# Reading a binding site from Asp36 outward: an antibody Fv on a PLAT domain

The residue I'd look at first here is Asp36, an acid in a strand of the target, right beside the basic Lys35. The target is a PLAT domain-containing protein from Candidatus Omnitrophota, and the binder is an antibody Fv. The structures and the outcomes below are all computed, and nothing has been measured at the bench.

H: and L: mark the binder's heavy and light chains, numbered sequentially along each chain. Residues without a prefix belong to the target.

Target: MSLKNQFSVDVINCFLNTAEFAEVITYAPEGQAAKDINAIVVRGRLEPGSEDQGRGLQNQAEIYIANDATEGVTSVDKKDDRITLNDIEGTSREARIIEVLHNDEGAWHLLLGW

Starting binder: VH: EVQLVQSGAEVKKPGASVKVSCKASGYSFTGGIIYWVRQAPGQGLEWIGEIWFSSDRKNFNEKFKSRATLTVDTSTSTAYLELSSLRSEDTAVYYCARHEIRMYWGQGTLVTVSS VL: DIQMTQSPSSLSASVGDRVTITCKASQNINNYLAWFQQKPGKAPKGLIRSASTLYSGVPSRFSGSGSGTDFTLTISSLQPEDFATYYCQQQYSLPPTFGQGTKVEIK

Predicted structure:
Amino acid sequence: MSLKNQFSVDVINCFLNTAEFAEVITYAPEGQAAKDINAIVVRGRLEPGSEDQGRGLQNQAEIYIANDATEGVTSVDKKDDRITLNDIEGTSREARIIEVLHNDEGAWHLLLGW
Amino acid sequence: EVQLVQSGAEVKKPGASVKVSCKASGYSFTGGIIYWVRQAPGQGLEWIGEIWFSSDRKNFNEKFKSRATLTVDTSTSTAYLELSSLRSEDTAVYYCARHEIRMYWGQGTLVTVSS
Amino acid sequence: DIQMTQSPSSLSASVGDRVTITCKASQNINNYLAWFQQKPGKAPKGLIRSASTLYSGVPSRFSGSGSGTDFTLTISSLQPEDFATYYCQQQYSLPPTFGQGTKVEIK
């Protein structure tokens, strides 16, 4: 588990630094100007075999963003920060942070919903 | 292609109000941030405020906060700026803009305030 | 509010010239600076976000640099369509303030 987690975080940080794998999202910290940052966005269909095809998979996404003052954010306010991103169909969505899944020195891993 | 189409030019007297519309076309959107910016003749750009299209989140430049009202109508993909208690110094072109990777701007709405 | 000061206020240049415009913030804004181009009678057009990242479709002769408080827009070889007014905007804090503009005129 932890070695796999370490490897995935290292790969995610590498992908955040390449335009081929990252897409731009808008992150709005509470009370601050919205900013455009690179993110790796993981959408829908993450759990084959789950019988519940619920709204969550269609109205949720996971993102990875830099834990960095310039390329990302250094803090996440789960309650009050907001994000704009495109859903799987390309529709712009205003998302809330449902959960901070992981955080380390290089990246935030967030679950978003709308 | 996304376009922001604004309502036509208006002439108002001091003390009146004006309501400028900004309609998105080219796709239906359910989120995002609409900025409002103005430019007086021969002057620079001045940010008025912003509204998040699907939530009730709004932020204003303090200069306009008491006179500006920002609203959206999600059914028509239209944002509105209403500015009340108009003065001659409010004469300007008013722009809407969508905050995204491709910053989209409306064509501008000239509001002239004269007695 | 964060004050944004551009220099020069205007400049005259010829096609093919290298043009440099500076923008200074009254406090640290990291790299949260955008550049816009505006032609007479038109809406502004985005050129650069995050100090150095070109918006899609912007010619590569445009480049941006800087961080903190000092920022630069460079046009490496001025073209006829580049005669316009250029604005910087800080996107670090509310209200996201603009510089006063730099008019680039034909010599």

At the start, the heavy chain covers Asp36, Ser92 and Glu94, while the light chain sits over Lys35, Thr70 and the loop around Ala33. Each round changes the parent, meaning the best design so far.

## CDR-H3 over Asp36

The first round is H:His99 to Arg. In the parent, this CDR-H3 histidine hydrogen-bonds to Asp36 and packs against it.

I'd call H:His99 to Arg a predicted winner for binding the target, and it becomes the new parent. The arginine forms a salt bridge with Asp36 and a hydrogen bond to the backbone of Ala34. Farther off, the backbones of H:Gly32 and H:Phe53 now hydrogen-bond to Glu94, and H:Trp52 packs on Thr84. The likely reason is charge: arginine is reliably positive, which suits an acid.

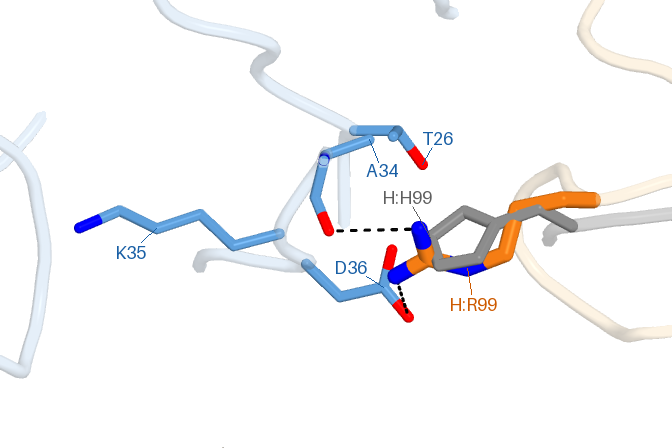
H:His99 to Arg, with the old side chain in gray, the new one in orange, and the target's Thr26, Ala34, Lys35 and Asp36 in blue. The close-ups each come from a single predicted structure, whose polar contacts are dashed; a bond that most other predictions lack is treated as absent in the text.

## The light chain over Lys35 and Ala33

Next comes L:Tyr32 to Val in CDR-L1. The tyrosine packs on Lys35 and Thr70, and hydrogen-bonds to Lys35 and to the backbone of Thr70.

L:Tyr32 to Val in the binder is expected to lower affinity for the target, and by a lot, so the tyrosine stays. The valine makes no lasting contact with the target, and the contacts that H:Gly32, H:Trp52 and H:Phe53 gained in the previous round disappear too. Valine is probably too small to cover this patch, and it has no polar group to replace the hydroxyl.

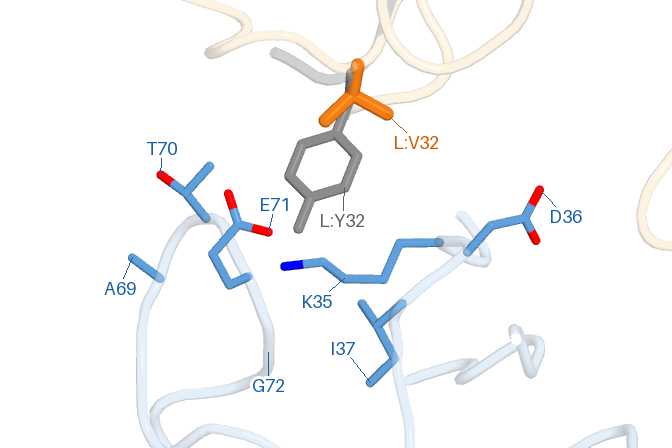
L:Tyr32 to Val, shown with the target's Lys35, Asp36, Ile37, Ala69, Thr70, Glu71 and Gly72.

The following round is L:Tyr92 to Arg in CDR-L3. The tyrosine is near Ala33 but makes only slight contact.

Modeling suggests that, upon L:Tyr92 to Arg, the binder loses affinity for the target, so the change is dropped. The arginine touches Ala33 no more firmly than the tyrosine did. Across the interface, H:Gly32 loses its backbone hydrogen bond to Glu94 and H:Trp52 its packing on Thr84. One plausible reading is that the added charge finds no partner here, but the local contacts don't settle it.

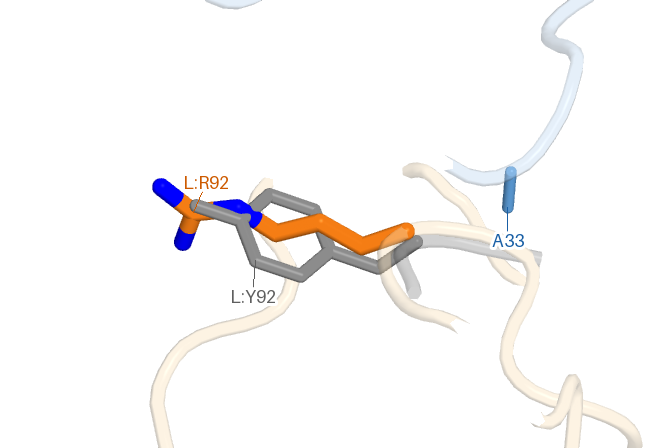
L:Tyr92 to Arg, shown with the target's Ala33.

Now a pair: L:Tyr32 to Trp with L:Leu94 to Arg. The tyrosine does the work described above, and L:Leu94, in CDR-L3, packs on Gln32 and Ala33.

The short version for L:Tyr32 to Trp plus L:Leu94 to Arg: likely much worse binding, as predicted, and the parent stands. The model doesn't place either new side chain reliably, so there are no new contacts to interpret. Nor can the loss be pinned on one member of the pair. Swapping a greasy leucine for a charged arginine beside an alanine is a reasonable suspect, but only that.

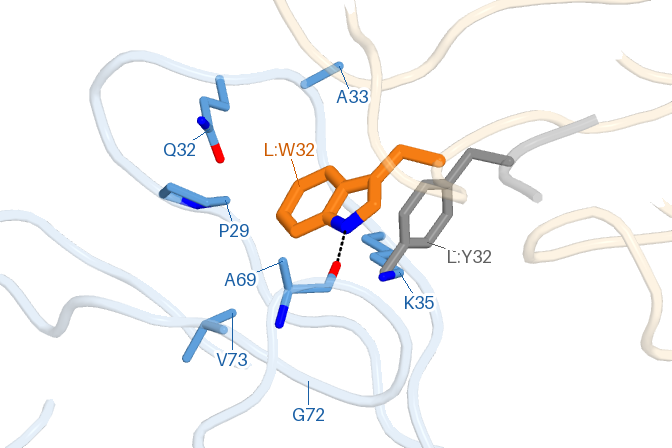
L:Tyr32 to Trp from this pair, shown with the target's Pro29, Gln32, Ala33, Lys35, Ala69, Gly72 and Val73.

## CDR-H1 along Ser92

This round is H:Gly31 to Ser in CDR-H1. The glycine has no side chain to offer, and its backbone hydrogen-bonds to Ser92.

If H:Gly31 to Ser is tested, it should come out behind the running best, according to the prediction, so the glycine is kept. On paper the serine looks busy: its side chain hydrogen-bonds to Ser92, both side chain and backbone, and it packs on Arg93 and Glu94. H:Trp52 also picks up Ile83, and H:Arg57 the backbone of Pro29, while H:Thr30 stops packing on Thr91. The contact list doesn't explain the loss, though the glycine's own backbone bond to Ser92 is gone.

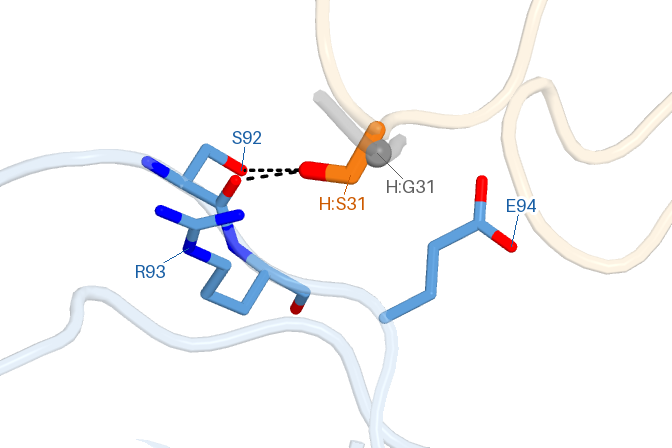
H:Gly31 to Ser, shown with the target's Ser92, Arg93 and Glu94.

## CDR-L3 beside the alanines

L:Gln91 to Trp comes next. This CDR-L3 glutamine lies close to Ala33 and Ala34 without gripping either.

Think of L:Gln91 to Trp as a large predicted downgrade to binding; the glutamine stays. The tryptophan's position can't be trusted in the model, so its contacts are unknown. A bulky, rigid ring may simply be hard to accommodate here.

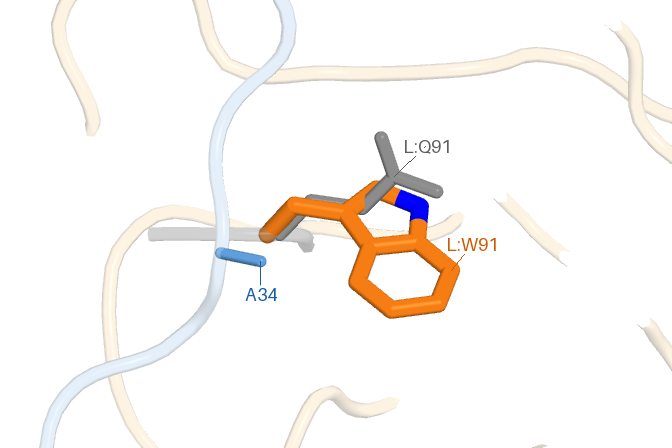
L:Gln91 to Trp, shown with the target's Ala34.

Back to L:Tyr92, this time to Met. The parent tyrosine still has only its light contact with Ala33.

I'd call L:Tyr92 to Met neutral for binding the target, as far as the prediction goes, and it isn't carried forward. The methionine makes the same slight contact with Ala33. An uncharged side chain replacing another, with little at stake locally, fits that result.

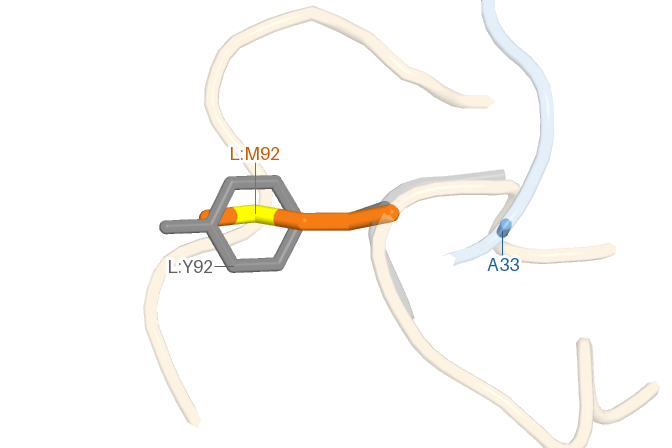
L:Tyr92 to Met, shown with the target's Ala33.

## CDR-H1 and CDR-L1, on opposite sides

This round joins H:Thr30 to Gly with L:Asn31 to Lys. H:Thr30 packs on Thr91 and hydrogen-bonds to the backbone of Ser92. L:Asn31 is only loosely near Thr70.

H:Thr30 to Gly plus L:Asn31 to Lys in the binder is expected to raise affinity for the target, and both changes enter the parent. The lysine packs on Thr70 and forms a salt bridge with Glu71, while the glycine keeps only light contact with Thr91 and Ser92. H:Trp52 gains Ile83 and H:Arg57 the backbone of Pro29, but L:Tyr32 gives up its hydrogen bond to Lys35 and its packing on Thr70. The new charge pair is the obvious candidate for the gain, though the two changes were never separated.

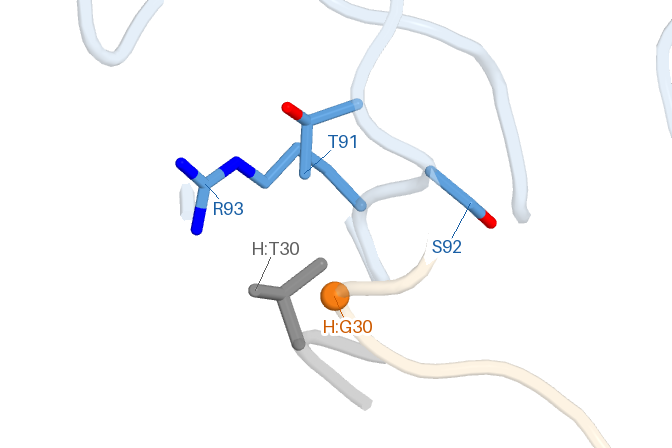
H:Thr30 to Gly from this pair, shown with the target's Thr91, Ser92 and Arg93.

H:Gly31 is up again, now to Tyr. In the new parent its backbone hydrogen-bonds to Ser92, to the backbone and the side chain alike.

Modeling suggests that, upon H:Gly31 to Tyr, the binder loses affinity for the target, so glycine remains. The tyrosine packs on Ser92 and Arg93 and hydrogen-bonds to Arg93, and H:Arg99 packs on Ala34. The backbone bonds to Ser92 are lost, however, as with serine. The new side-chain contacts may not repay that.

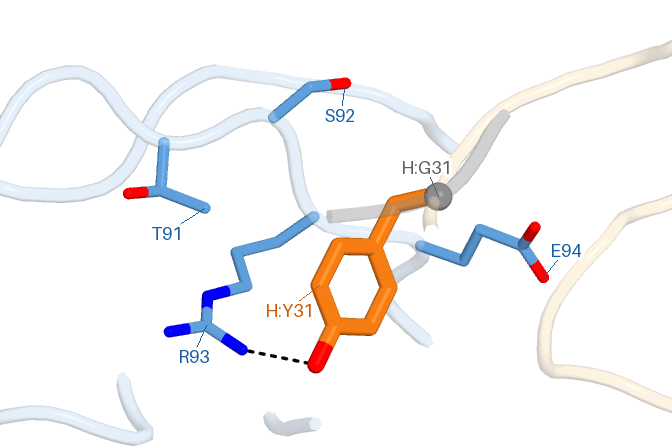
H:Gly31 to Tyr, shown with the target's Thr91, Ser92, Arg93 and Glu94.

## CDR-H2 and CDR-H3 around Glu94 and Ser92

Here H:Ser54 to Gly is paired with H:Glu100 to Ala. H:Ser54, in CDR-H2, uses its backbone to hydrogen-bond to Glu94. H:Glu100, in CDR-H3, hydrogen-bonds to Ser92.

The short version for H:Ser54 to Gly plus H:Glu100 to Ala: likely worse binding, by prediction, and neither is kept. Glycine preserves the backbone bond to Glu94, but alanine only grazes Thr26, Thr84 and Ser92. H:Gly32 loses its bond to Glu94, H:Trp52 its packing on Thr84, and L:Asn30 its bond to the backbone of Ala69. H:Gly30 gains a backbone bond with Ser92, and H:Arg99 packs on Ala34. Losing the glutamate's polar group may matter, but the pair leaves that unproven.

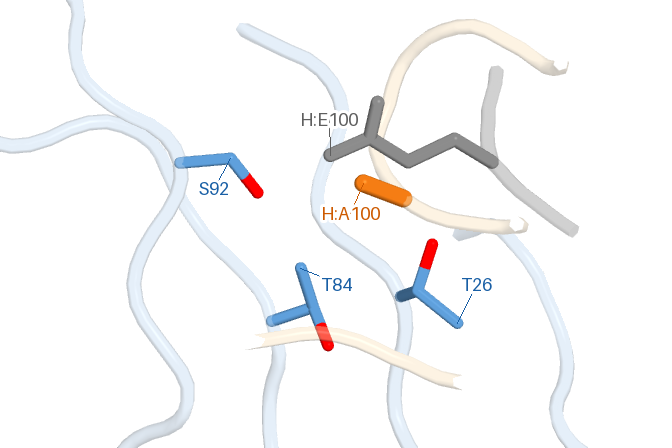
H:Glu100 to Ala from this pair, shown with the target's Thr26, Thr84 and Ser92.

## CDR-H1 against Thr91 and Glu94

The next pair is H:Ser28 to Tyr with H:Gly32 to Leu. H:Ser28 packs on Thr91 and shares a backbone hydrogen bond with Ser92; the backbone of H:Gly32 bonds to Glu94.

If H:Ser28 to Tyr plus H:Gly32 to Leu is tested, it should come out far behind the running best, on this prediction, so both are discarded. The tyrosine holds nothing on the target, and the leucine merely brushes Ser92. H:Trp52 loses Ile83 and Thr84, and H:Phe53 loses Glu94, against one new backbone bond from H:Gly31 to Thr84. Added bulk probably disturbs this close-fitting loop, but which change does more harm is unclear.

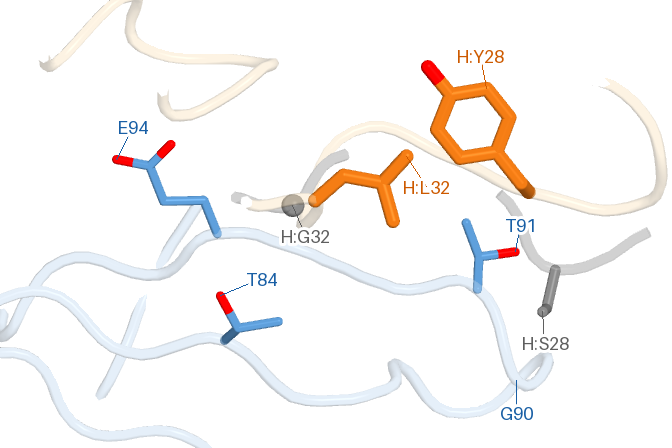
H:Ser28 to Tyr and H:Gly32 to Leu, shown with the target's Thr84, Gly90, Thr91 and Glu94.

H:Gly32 returns, now to Asn, together with H:Ile33 to Thr. The isoleucine lies near Thr26, Ala34 and Thr84 with only weak contact.

Think of H:Gly32 to Asn plus H:Ile33 to Thr as a large predicted downgrade to binding; the parent is unchanged. The bond to Glu94 vanishes, asparagine only skims Ser92, and threonine has no stable contact. H:Trp52 again loses Ile83 and Thr84, and L:Asn30 loses the backbone of Ala69, while H:Arg99 packs on Ala34. A side chain at 32 may be costing the backbone bond, though H:Ile33 changed as well.

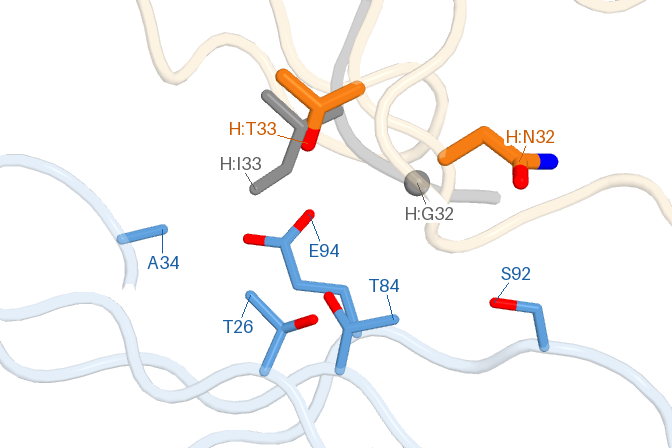
H:Gly32 to Asn and H:Ile33 to Thr, shown with the target's Thr26, Ala34, Thr84, Ser92 and Glu94.

## Lys35, Asp36 and their neighbors

This round pairs L:Tyr32 to His with L:Leu94 to Ile. The tyrosine now packs on Lys35 and bonds to the backbone of Thr70; the leucine packs on Gly31, Gln32 and Ala33.

I'd call L:Tyr32 to His plus L:Leu94 to Ile a predicted loser for binding the target, and neither is adopted. Histidine keeps Lys35 but drops Thr70, and isoleucine keeps Gln32 and Ala33 but drops Gly31. H:Ile33 gains packing on Thr84 and H:Arg99 on Ala34. The smaller ring at L:32 probably covers less, with the isoleucine's share unknown.

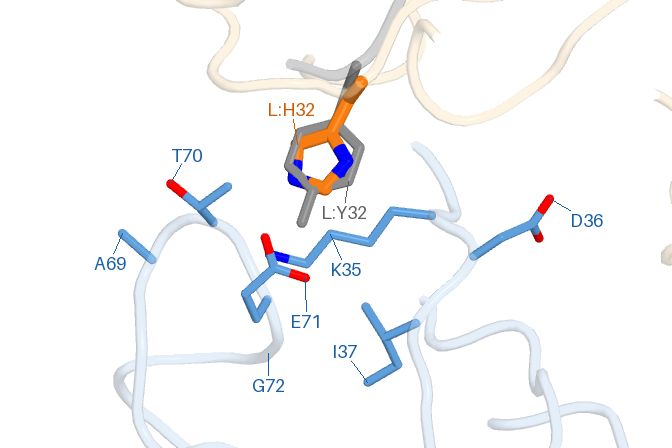
L:Tyr32 to His from this pair, shown with the target's Lys35, Asp36, Ile37, Ala69, Thr70, Glu71 and Gly72.

Then H:Arg99 goes back to His, alongside L:Gln91 to Arg. The parent arginine holds Asp36 by a salt bridge and the backbone of Ala34 by a hydrogen bond; L:Gln91 is near Ala33, Ala34 and Lys35.

H:Arg99 to His plus L:Gln91 to Arg in the binder is expected to leave affinity for the target intact, and the parent keeps its arginine and glutamine. The histidine hydrogen-bonds to Thr26 and Asp36 and packs on Thr26, while L:Arg91 has only passing contact with Ala33 and Ala34. Histidine's polar contacts may partly stand in for the salt bridge, but the second change clouds the comparison.

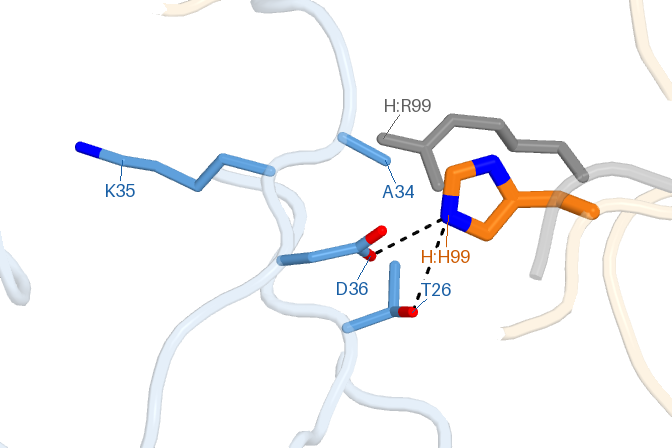
H:Arg99 to His from this pair, shown with the target's Thr26, Ala34, Lys35 and Asp36.

The next pair is H:Ser54 to Ile with L:Tyr32 to Trp. H:Ser54 meets Glu94 through its backbone; L:Tyr32 packs on Lys35 and bonds to the backbone of Thr70.

Modeling suggests that, upon H:Ser54 to Ile plus L:Tyr32 to Trp, the binder gains affinity for the target, and both are carried forward. The isoleucine keeps the backbone bond and also packs on Glu94. The tryptophan packs on Lys35, Ile37 and Thr70. H:Gly30 gains a backbone bond with Ser92 and H:Arg99 packs on Ala34, while H:Arg57 loses Pro29 and L:Asn30 loses Ala69. Larger side chains covering more surface is the likely theme, with the credit shared.

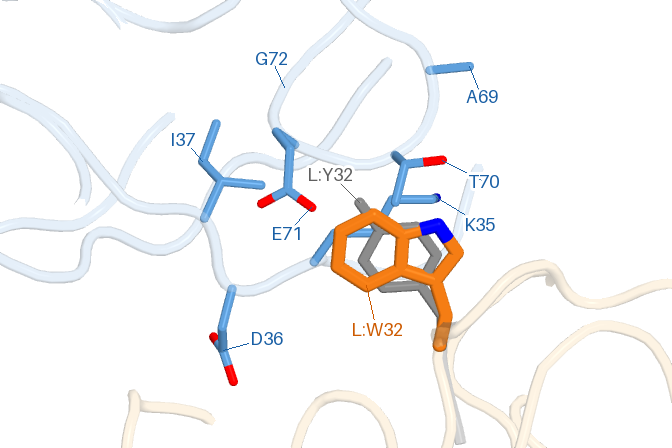
L:Tyr32 to Trp from this pair, shown with the target's Lys35, Asp36, Ile37, Ala69, Thr70, Glu71 and Gly72.

## What this target wants from a binder

That last parent is the overall best, and it is predicted to bind far better than the start. It carries H:His99 to Arg, H:Thr30 to Gly, L:Asn31 to Lys, H:Ser54 to Ile and L:Tyr32 to Trp.

Final binder: VH: EVQLVQSGAEVKKPGASVKVSCKASGYSFGGGIIYWVRQAPGQGLEWIGEIWFISDRKNFNEKFKSRATLTVDTSTSTAYLELSSLRSEDTAVYYCARREIRMYWGQGTLVTVSS VL: DIQMTQSPSSLSASVGDRVTITCKASQNINKWLAWFQQKPGKAPKGLIRSASTLYSGVPSRFSGSGSGTDFTLTISSLQPEDFATYYCQQQYSLPPTFGQGTKVEIK

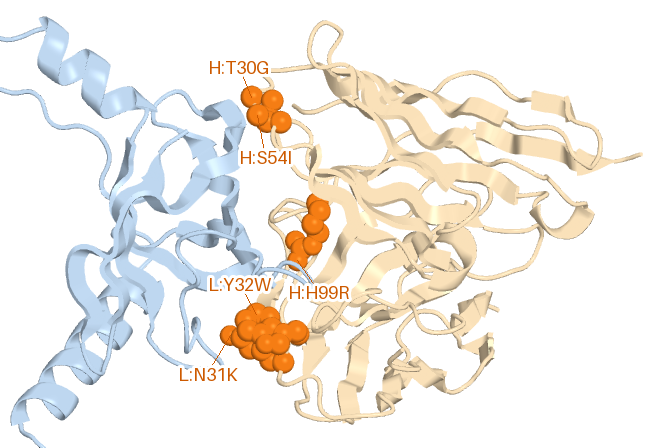
The whole final complex, with the target in pale blue, the binder in pale orange, and the side chains that differ from the start as orange spheres.

The predictions favor positive charge facing the target's acids. H:99 wants arginine for Asp36, although histidine held level when L:91 changed too. Lysine at L:31 looks good against Glu71, with its credit shared with H:Thr30 to Gly.

L:32 wants a broad aromatic over Lys35 and Thr70. Valine alone fails badly, and histidine fails in company. Tryptophan fails beside L:Arg94 but succeeds beside H:Ile54, so its neighbors may matter. L:94 is best left as leucine, since both replacements came in losing pairs.

In CDR-H1, keep glycine at H:31, where serine and tyrosine both lose, and preferably at H:32, where the evidence comes only from pairs. Their backbones meet Ser92 and Glu94. At H:54, isoleucine looks better than glycine, again from pairs, and H:Glu100 is worth keeping for now.

Near Ala33 and Ala34, avoid tryptophan at L:91 and arginine at L:92; methionine at L:92 changes little. Contact lists alone can mislead here: H:Gly31 to Ser adds plenty of contacts and is still predicted to bind worse.